# Side-chain changes in a nanobody modelled against archaemetzincin

The target is archaemetzincin from *Thermococcus kodakarensis*.

Target sequence: MRVILIVPIGYIPEWLIKDVAEFVDSYYSRRGVSVKAGDSLSESLFLSAYHPFRRQFLGGAFLPTLSEIGRRAGALATVGITKVDLYEKGMNFVFGVASEKLRSAVVSIHRLRPEFYGRPSNDELLIERTVKEVMHELGHVFGLSHCPNVRCVMHFSNSVDDTDIKLPYYCPNCERKLLRNLEVVL

Starting nanobody, numbered sequentially along the chain: QVQLQESGGGLVQPGGSLRLSCAASGFISSIAALNWVRQAPGEGREWVSSIAWAEGYTYYADSVKGRFTIARDNVKNTLYLLMDSLKSDDTAVYYCARTLVYAYGRISRIKSWGQGTQVTVSS

A model of the two together, with the target as the first chain:
Amino acid sequence: MRVILIVPIGYIPEWLIKDVAEFVDSYYSRRGVSVKAGDSLSESLFLSAYHPFRRQFLGGAFLPTLSEIGRRAGALATVGITKVDLYEKGMNFVFGVASEKLRSAVVSIHRLRPEFYGRPSNDELLIERTVKEVMHELGHVFGLSHCPNVRCVMHFSNSVDDTDIKLPYYCPNCERKLLRNLEVVL
Amino acid sequence: QVQLQESGGGLVQPGGSLRLSCAASGFISSIAALNWVRQAPGEGREWVSSIAWAEGYTYYADSVKGRFTIARDNVKNTLYLLMDSLKSDDTAVYYCARTLVYAYGRISRIKSWGQGTQVTVSS
């Protein structure tokens, strides 16, 4: 059985991890890939990625550790969920980072939370935004590029507003490519 | 918060057909499913059918497969249940209910309920 692991990094509410994994499983299990939560990782494993001036972590620095966790578990891919804010070179922030080669990705909920924008807590909106970002990064892990369709989950999000506009599903063109790529890996 | 209101219930003979509607007011999340759940007199609630609201993927309980059809109209925010080949044991109050898509069929996970509409199958 091929599996995708969703791995909490540091403290992430159990209800969020459970709901995100169950949503992603509802899509991928119909395509022969199960999705489950993995054991939590300590944030301390990633302290060398912290940039104190930015108060952010370099997103790409999470991927080798996540890749090793997945490799040891025999996972097809591994997605880490963190509460810390992420950046990449040349970017003020990112919601996530993925590597097809490493079969891993990291997603930050830091800027997905309504509270970041001065809005009241909203658990369902946080789940919705997080599943969209996880589906997006898994698309990259399985060889998809950004899509110009604003309703496709593979559309690039400049801000959380772009995330709110798109659906948590691949458009027909992206889905066809995804399924071809999954057939090769499976 | 989504408000749900069912209509279209009634009395029908065995072998007959009936179409239920559920008007939803308010925003339905892209990760939501709408569900039909029924409750016969003196019995517990039984999941009937679900549709993933954004995706359109459908699910059916074994007891209704091939006889019932779930559909939605995203523009009118309306859920439908077309019931064919009705039997006396389909007699129940039918509820429209909202879950998250991955919790379809899990009655304990339902976040919003309609008021229900009575379906009676009797000769």

All structures and outcomes are computed, so each shift in binding is a prediction rather than a measurement.

## 1. I31W, A54W and Y57D

The first candidate replaces the binder's I31 in CDR1, which rests against target F23, I127 and E128, and A54 and Y57 in CDR2, which touch target Y169 and R30 respectively. Predicted affinity falls sharply. The complex cannot be modelled reliably, so no new contacts can be read and no single change blamed.

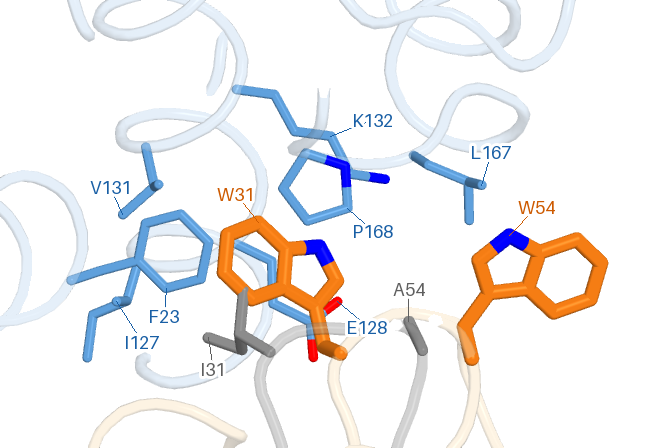
I31W and A54W near target F23, I127, E128 and P168, with old side chains gray, new ones orange and target residues blue. Only one of the repeated predictions is pictured each time, with dashes for its possible hydrogen bonds; the text goes by what most predictions agree on, which may be fewer bonds.

## 2. I31W

Here only the isoleucine lying against target F23, I127 and E128 is exchanged. This candidate is also far inferior by the score, again without a dependable binding geometry. Tryptophan alone thus suffices for a large loss, probably because its rigid ring is too big for the space isoleucine fills.

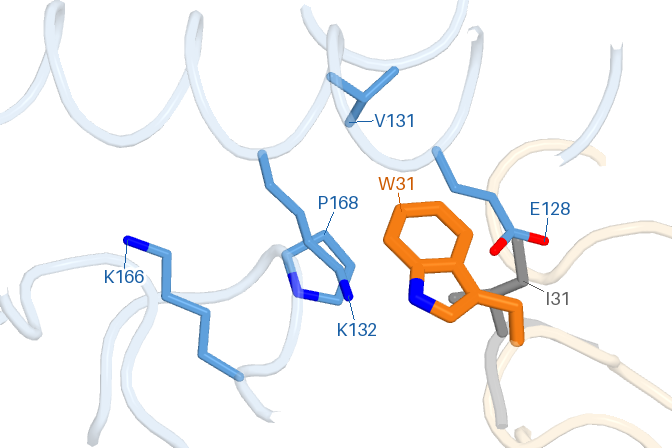
I31W, with the old binder superimposed on the new pose, near target E128, V131, K132 and P168.

## 3. E55V, Y57F and L100R

In the parent sequence, still the starting nanobody, E55 forms a salt bridge with target R30 and touches Y169. Binder Y57 also meets R30, while L100 in CDR3 contacts target E124. The three changes are predicted to be tolerated, without gain, and are not kept.

V55 retains the Y169 contact, F57 loses its hold on the target, and R100 pairs with target D19 and E124. These new salt bridges may offset those lost from binder E55 to R30 and from binder R106 to target E22.

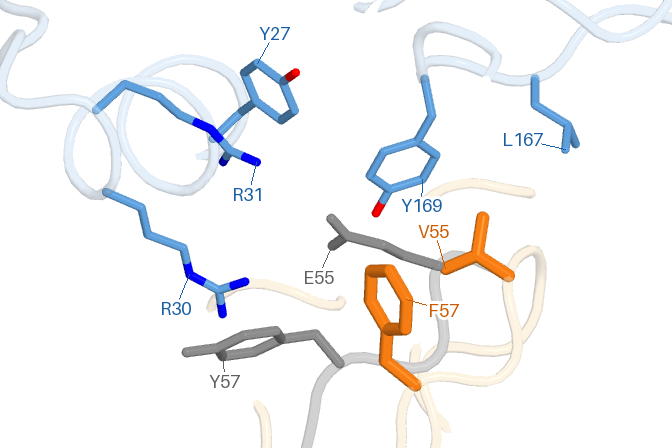
E55V and Y57F beside target R30, R31 and Y169.

## 4. A52E, Y57F and Y102F

Binder A52 has no stable partner, Y57 leans on target R30, and Y102 lies against target D19, E22 and F23, hydrogen-bonding to D19. The candidate comes out behind in the prediction.

E52 forms a salt bridge with R30 as binder E55 loses its own, F57 only grazes R30, and F102 keeps its packing without the hydrogen bond. Exchanging one acidic partner of R30 for another may bring little, but the three effects cannot be separated here.

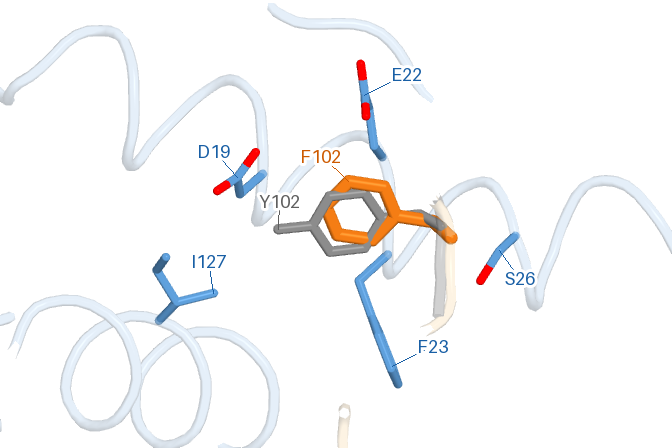
Y102F, one of this candidate's changes, with target D19, E22 and F23.

## 5. Y102F

Made alone, this change removes the hydroxyl through which binder Y102 bonds to target D19. Predicted affinity rises, and F102 enters the parent sequence.

The ring now merely brushes target E22, while binder S29 gains a hydrogen bond to target E128 and binder I31 reaches target V131. The benefit may therefore be indirect, through better seating of CDR1. The previous candidate's loss probably involves its CDR2 changes.

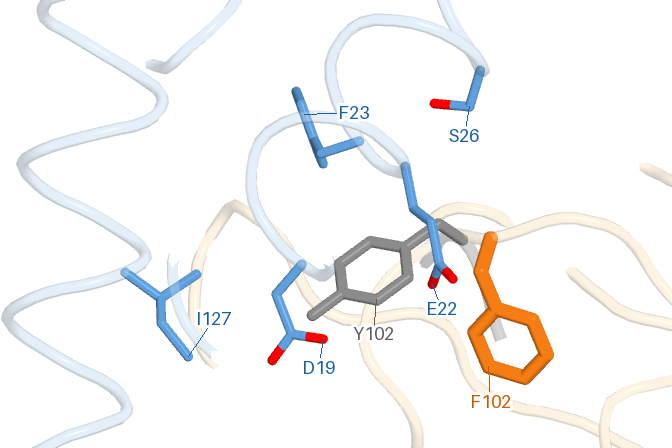
Y102F alone, with target D19, E22 and F23.

## 6. E55I, Y57E and Y104G

Binder E55 contacts target R30 and Y169, Y57 rests on R30, and Y104 has no lasting contact. With all three replaced, predicted affinity is essentially unchanged, and the parent sequence stands.

I55 still touches Y169, and E57 forms salt bridges with target R30 and R31, plausibly substituting for the acid removed from position 55. G104 remains unengaged.

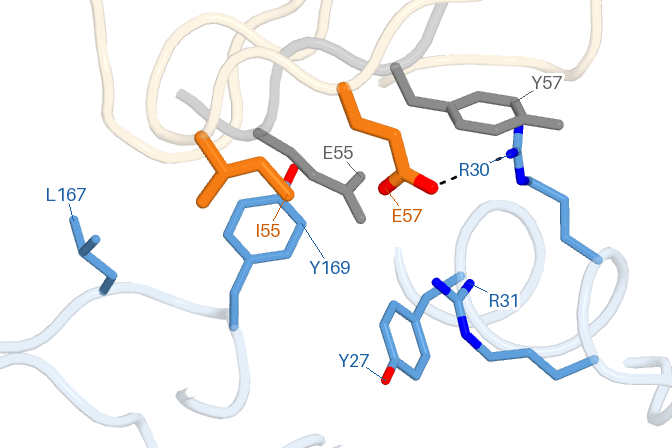
E55I and Y57E beside target R30, R31 and Y169.

## 7. A52K, Y57E and I107L

Before these changes, binder A52 scarcely reaches target Y169, Y57 lies against target R30, and I107 has no consistent partner. The candidate is slightly superior by the score, and all three changes are carried forward.

K52 hydrogen-bonds to the side chain and backbone of target S26, and E57 takes over the R30 salt bridge from binder E55. L107 stays unengaged, but binder Y104 gains hydrogen bonds to target D25 and the S26 backbone. This polar network may explain the small gain, though no change is isolated.

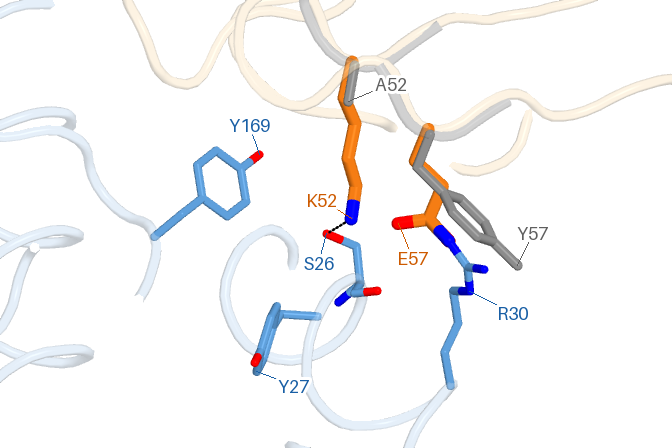
A52K and Y57E with target S26, R30 and Y169.

## 8. Y104G

Glycine removes a side chain that now touches target S26 and hydrogen-bonds to its backbone and to D25. The prediction puts the candidate level with the parent sequence, which is retained.

G104 makes no stable contact, while binder Y59 gains a hydrogen bond to target R30 and binder V101 meets target E22. These may compensate, or the tyrosine's bonds may be worth little more than bonds to water.

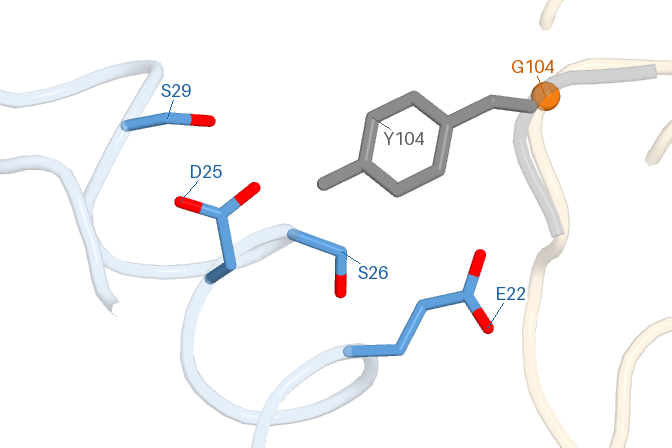
Y104G near target E22, D25 and S26.

## 9. E55P

No longer paired with target R30, binder E55 simply rests on target Y169. Proline is predicted to be tolerated but brings no advantage and is not adopted. It keeps the Y169 contact, suggesting that this position needs no charge once binder E57 engages R30.

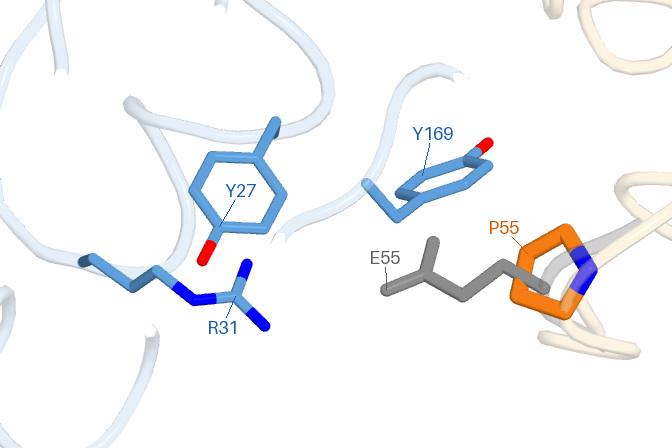
E55P beside target Y27, R31 and Y169.

## 10. K52D, E55V and E57F

These changes replace the binder's K52, bonded to target S26, its E55, against target Y169, and its E57, paired with target R30. Predicted affinity is much lower.

V55 preserves its packing, but D52 only skims Y169 and F57 finds no steady partner. Since other nonpolar residues are accepted at 55, the likelier cause is the joint loss of the S26 and R30 interactions.

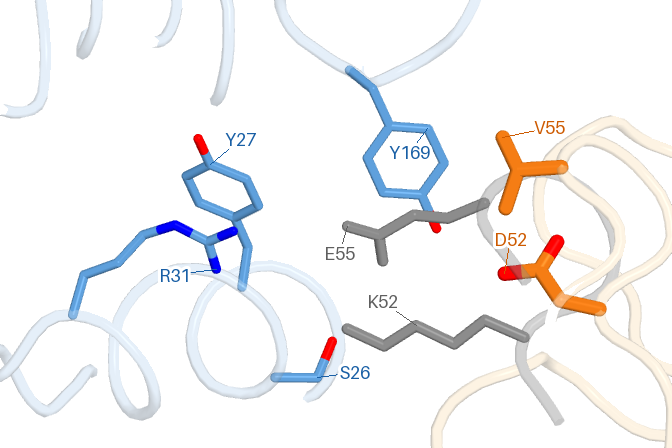
K52D and E55V with target S26, Y27 and Y169.

## 11. A103K

Binder A103 makes only glancing contact with target E22. Lysine in its place is predicted to be damaging.

K103 gains a salt bridge to target D25, but binder Y104 loses its bond to that residue. Binder K52 also releases target S26 and sits near the like charge of target R30. The new ion pair apparently costs more in disturbed neighbours than it returns.

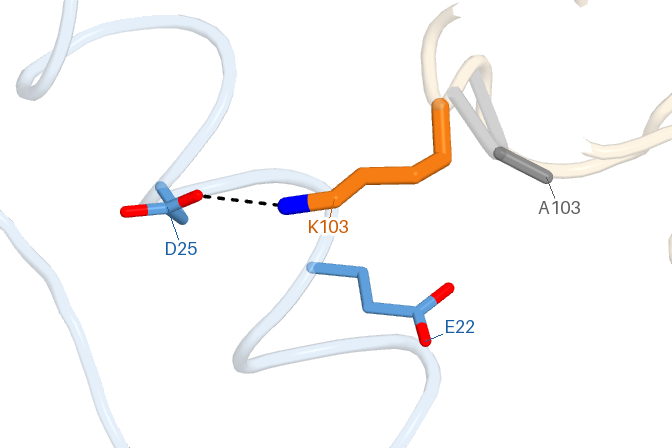
A103K with target E22 and D25.

## 12. S30F, K52M and L100R

Binder S30 hydrogen-bonds to target E128 through both side chain and backbone, and touches target P168. Binder K52 bonds to target S26, and L100 lies on target E124 and I127. Replacing all three leaves the candidate behind in the prediction.

F30 meets target L167 and P168, M52 meets target F23 and S26, and R100 adds salt bridges to target D19, D123 and E124. These gains seem not to repay the hydrogen bonds lost at E128 and S26, although individual contributions are unresolved.

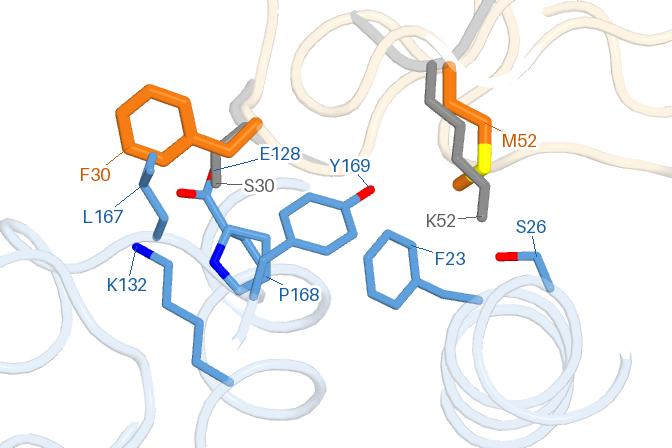
S30F and K52M among target F23, S26, E128, L167 and P168.

## 13. E55I

The binder glutamate resting on target Y169 now becomes isoleucine, with no accompanying change. Predicted affinity rises slightly, and I55 joins the parent sequence.

The contacts are the same and do not explain the gain. A branched hydrocarbon may simply suit the aromatic ring better than an unpaired acid does.

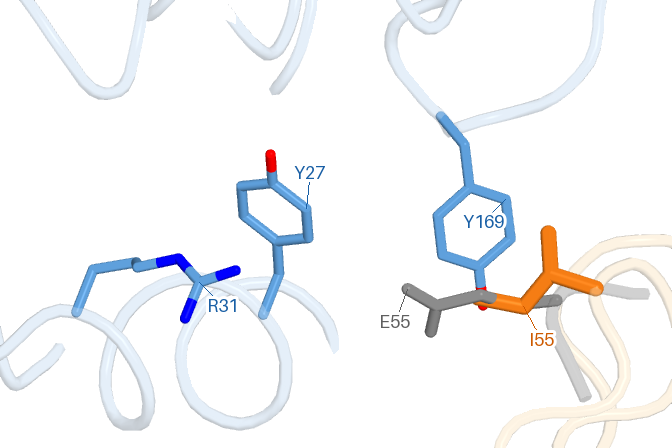
E55I beside target Y27, R31 and Y169.

## 14. R109H

Binder R109 forms salt bridges with target D19 and E22 while lying against the similarly charged K18. The histidine candidate is inferior by the score and is set aside.

H109 touches K18 and hydrogen-bonds to E22, but neither salt bridge survives, although binder K111 picks up D19. Arginine's reach and charge appear to outweigh any repulsion from K18.

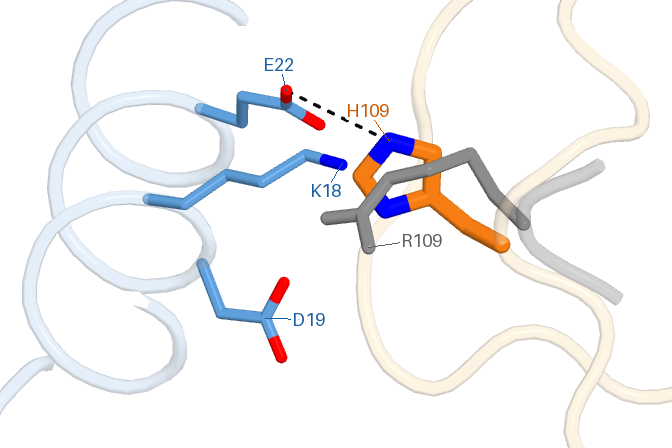
R109H with target K18, D19 and E22.

## The resulting design and the target's preferences

The best design carries A52K, E55I, Y57E, Y102F and I107L. Its interface is modelled with confidence, and its predicted affinity is far higher than that of the starting nanobody.

Final sequence: QVQLQESGGGLVQPGGSLRLSCAASGFISSIAALNWVRQAPGEGREWVSSIKWAIGETYYADSVKGRFTIARDNVKNTLYLLMDSLKSDDTAVYYCARTLVFAYGRLSRIKSWGQGTQVTVSS

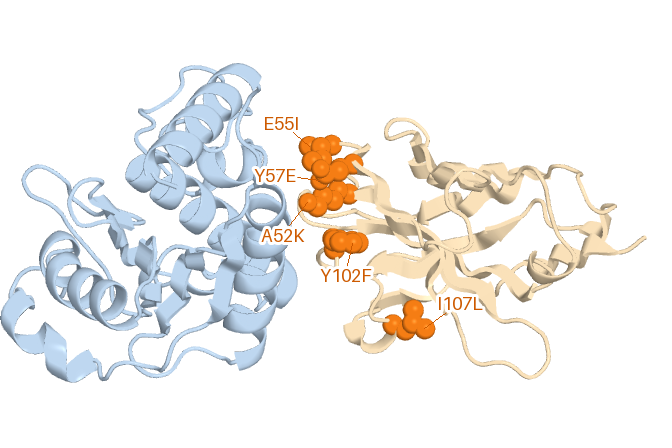
The whole final complex, with the target pale blue, the binder pale orange and side chains that differ from the start as orange spheres.

In CDR1, the predictions favor a compact hydrophobic residue at 31, against target F23, I127 and V131, and probably a small hydrogen-bonding residue at 30, facing target E128. In CDR2, they favor lysine at 52 for target S26 and glutamate at 57 for target R30, though both rest on combined changes. Position 55, on target Y169, is permissive, with a slight preference for isoleucine.

In CDR3, they favor phenylalanine over tyrosine at 102 and a long cation at 109 for target D19 and E22. Binder R98 and R106 supply further salt bridges, to target E124 and E22, but are never varied, while the ring at 104 appears dispensable.

The predictions argue against tryptophan at 31, lysine at 103, histidine at 109 and giving up the S26 and R30 interactions together. An added salt bridge is no assurance of higher predicted affinity, particularly when existing hydrogen bonds are lost with it.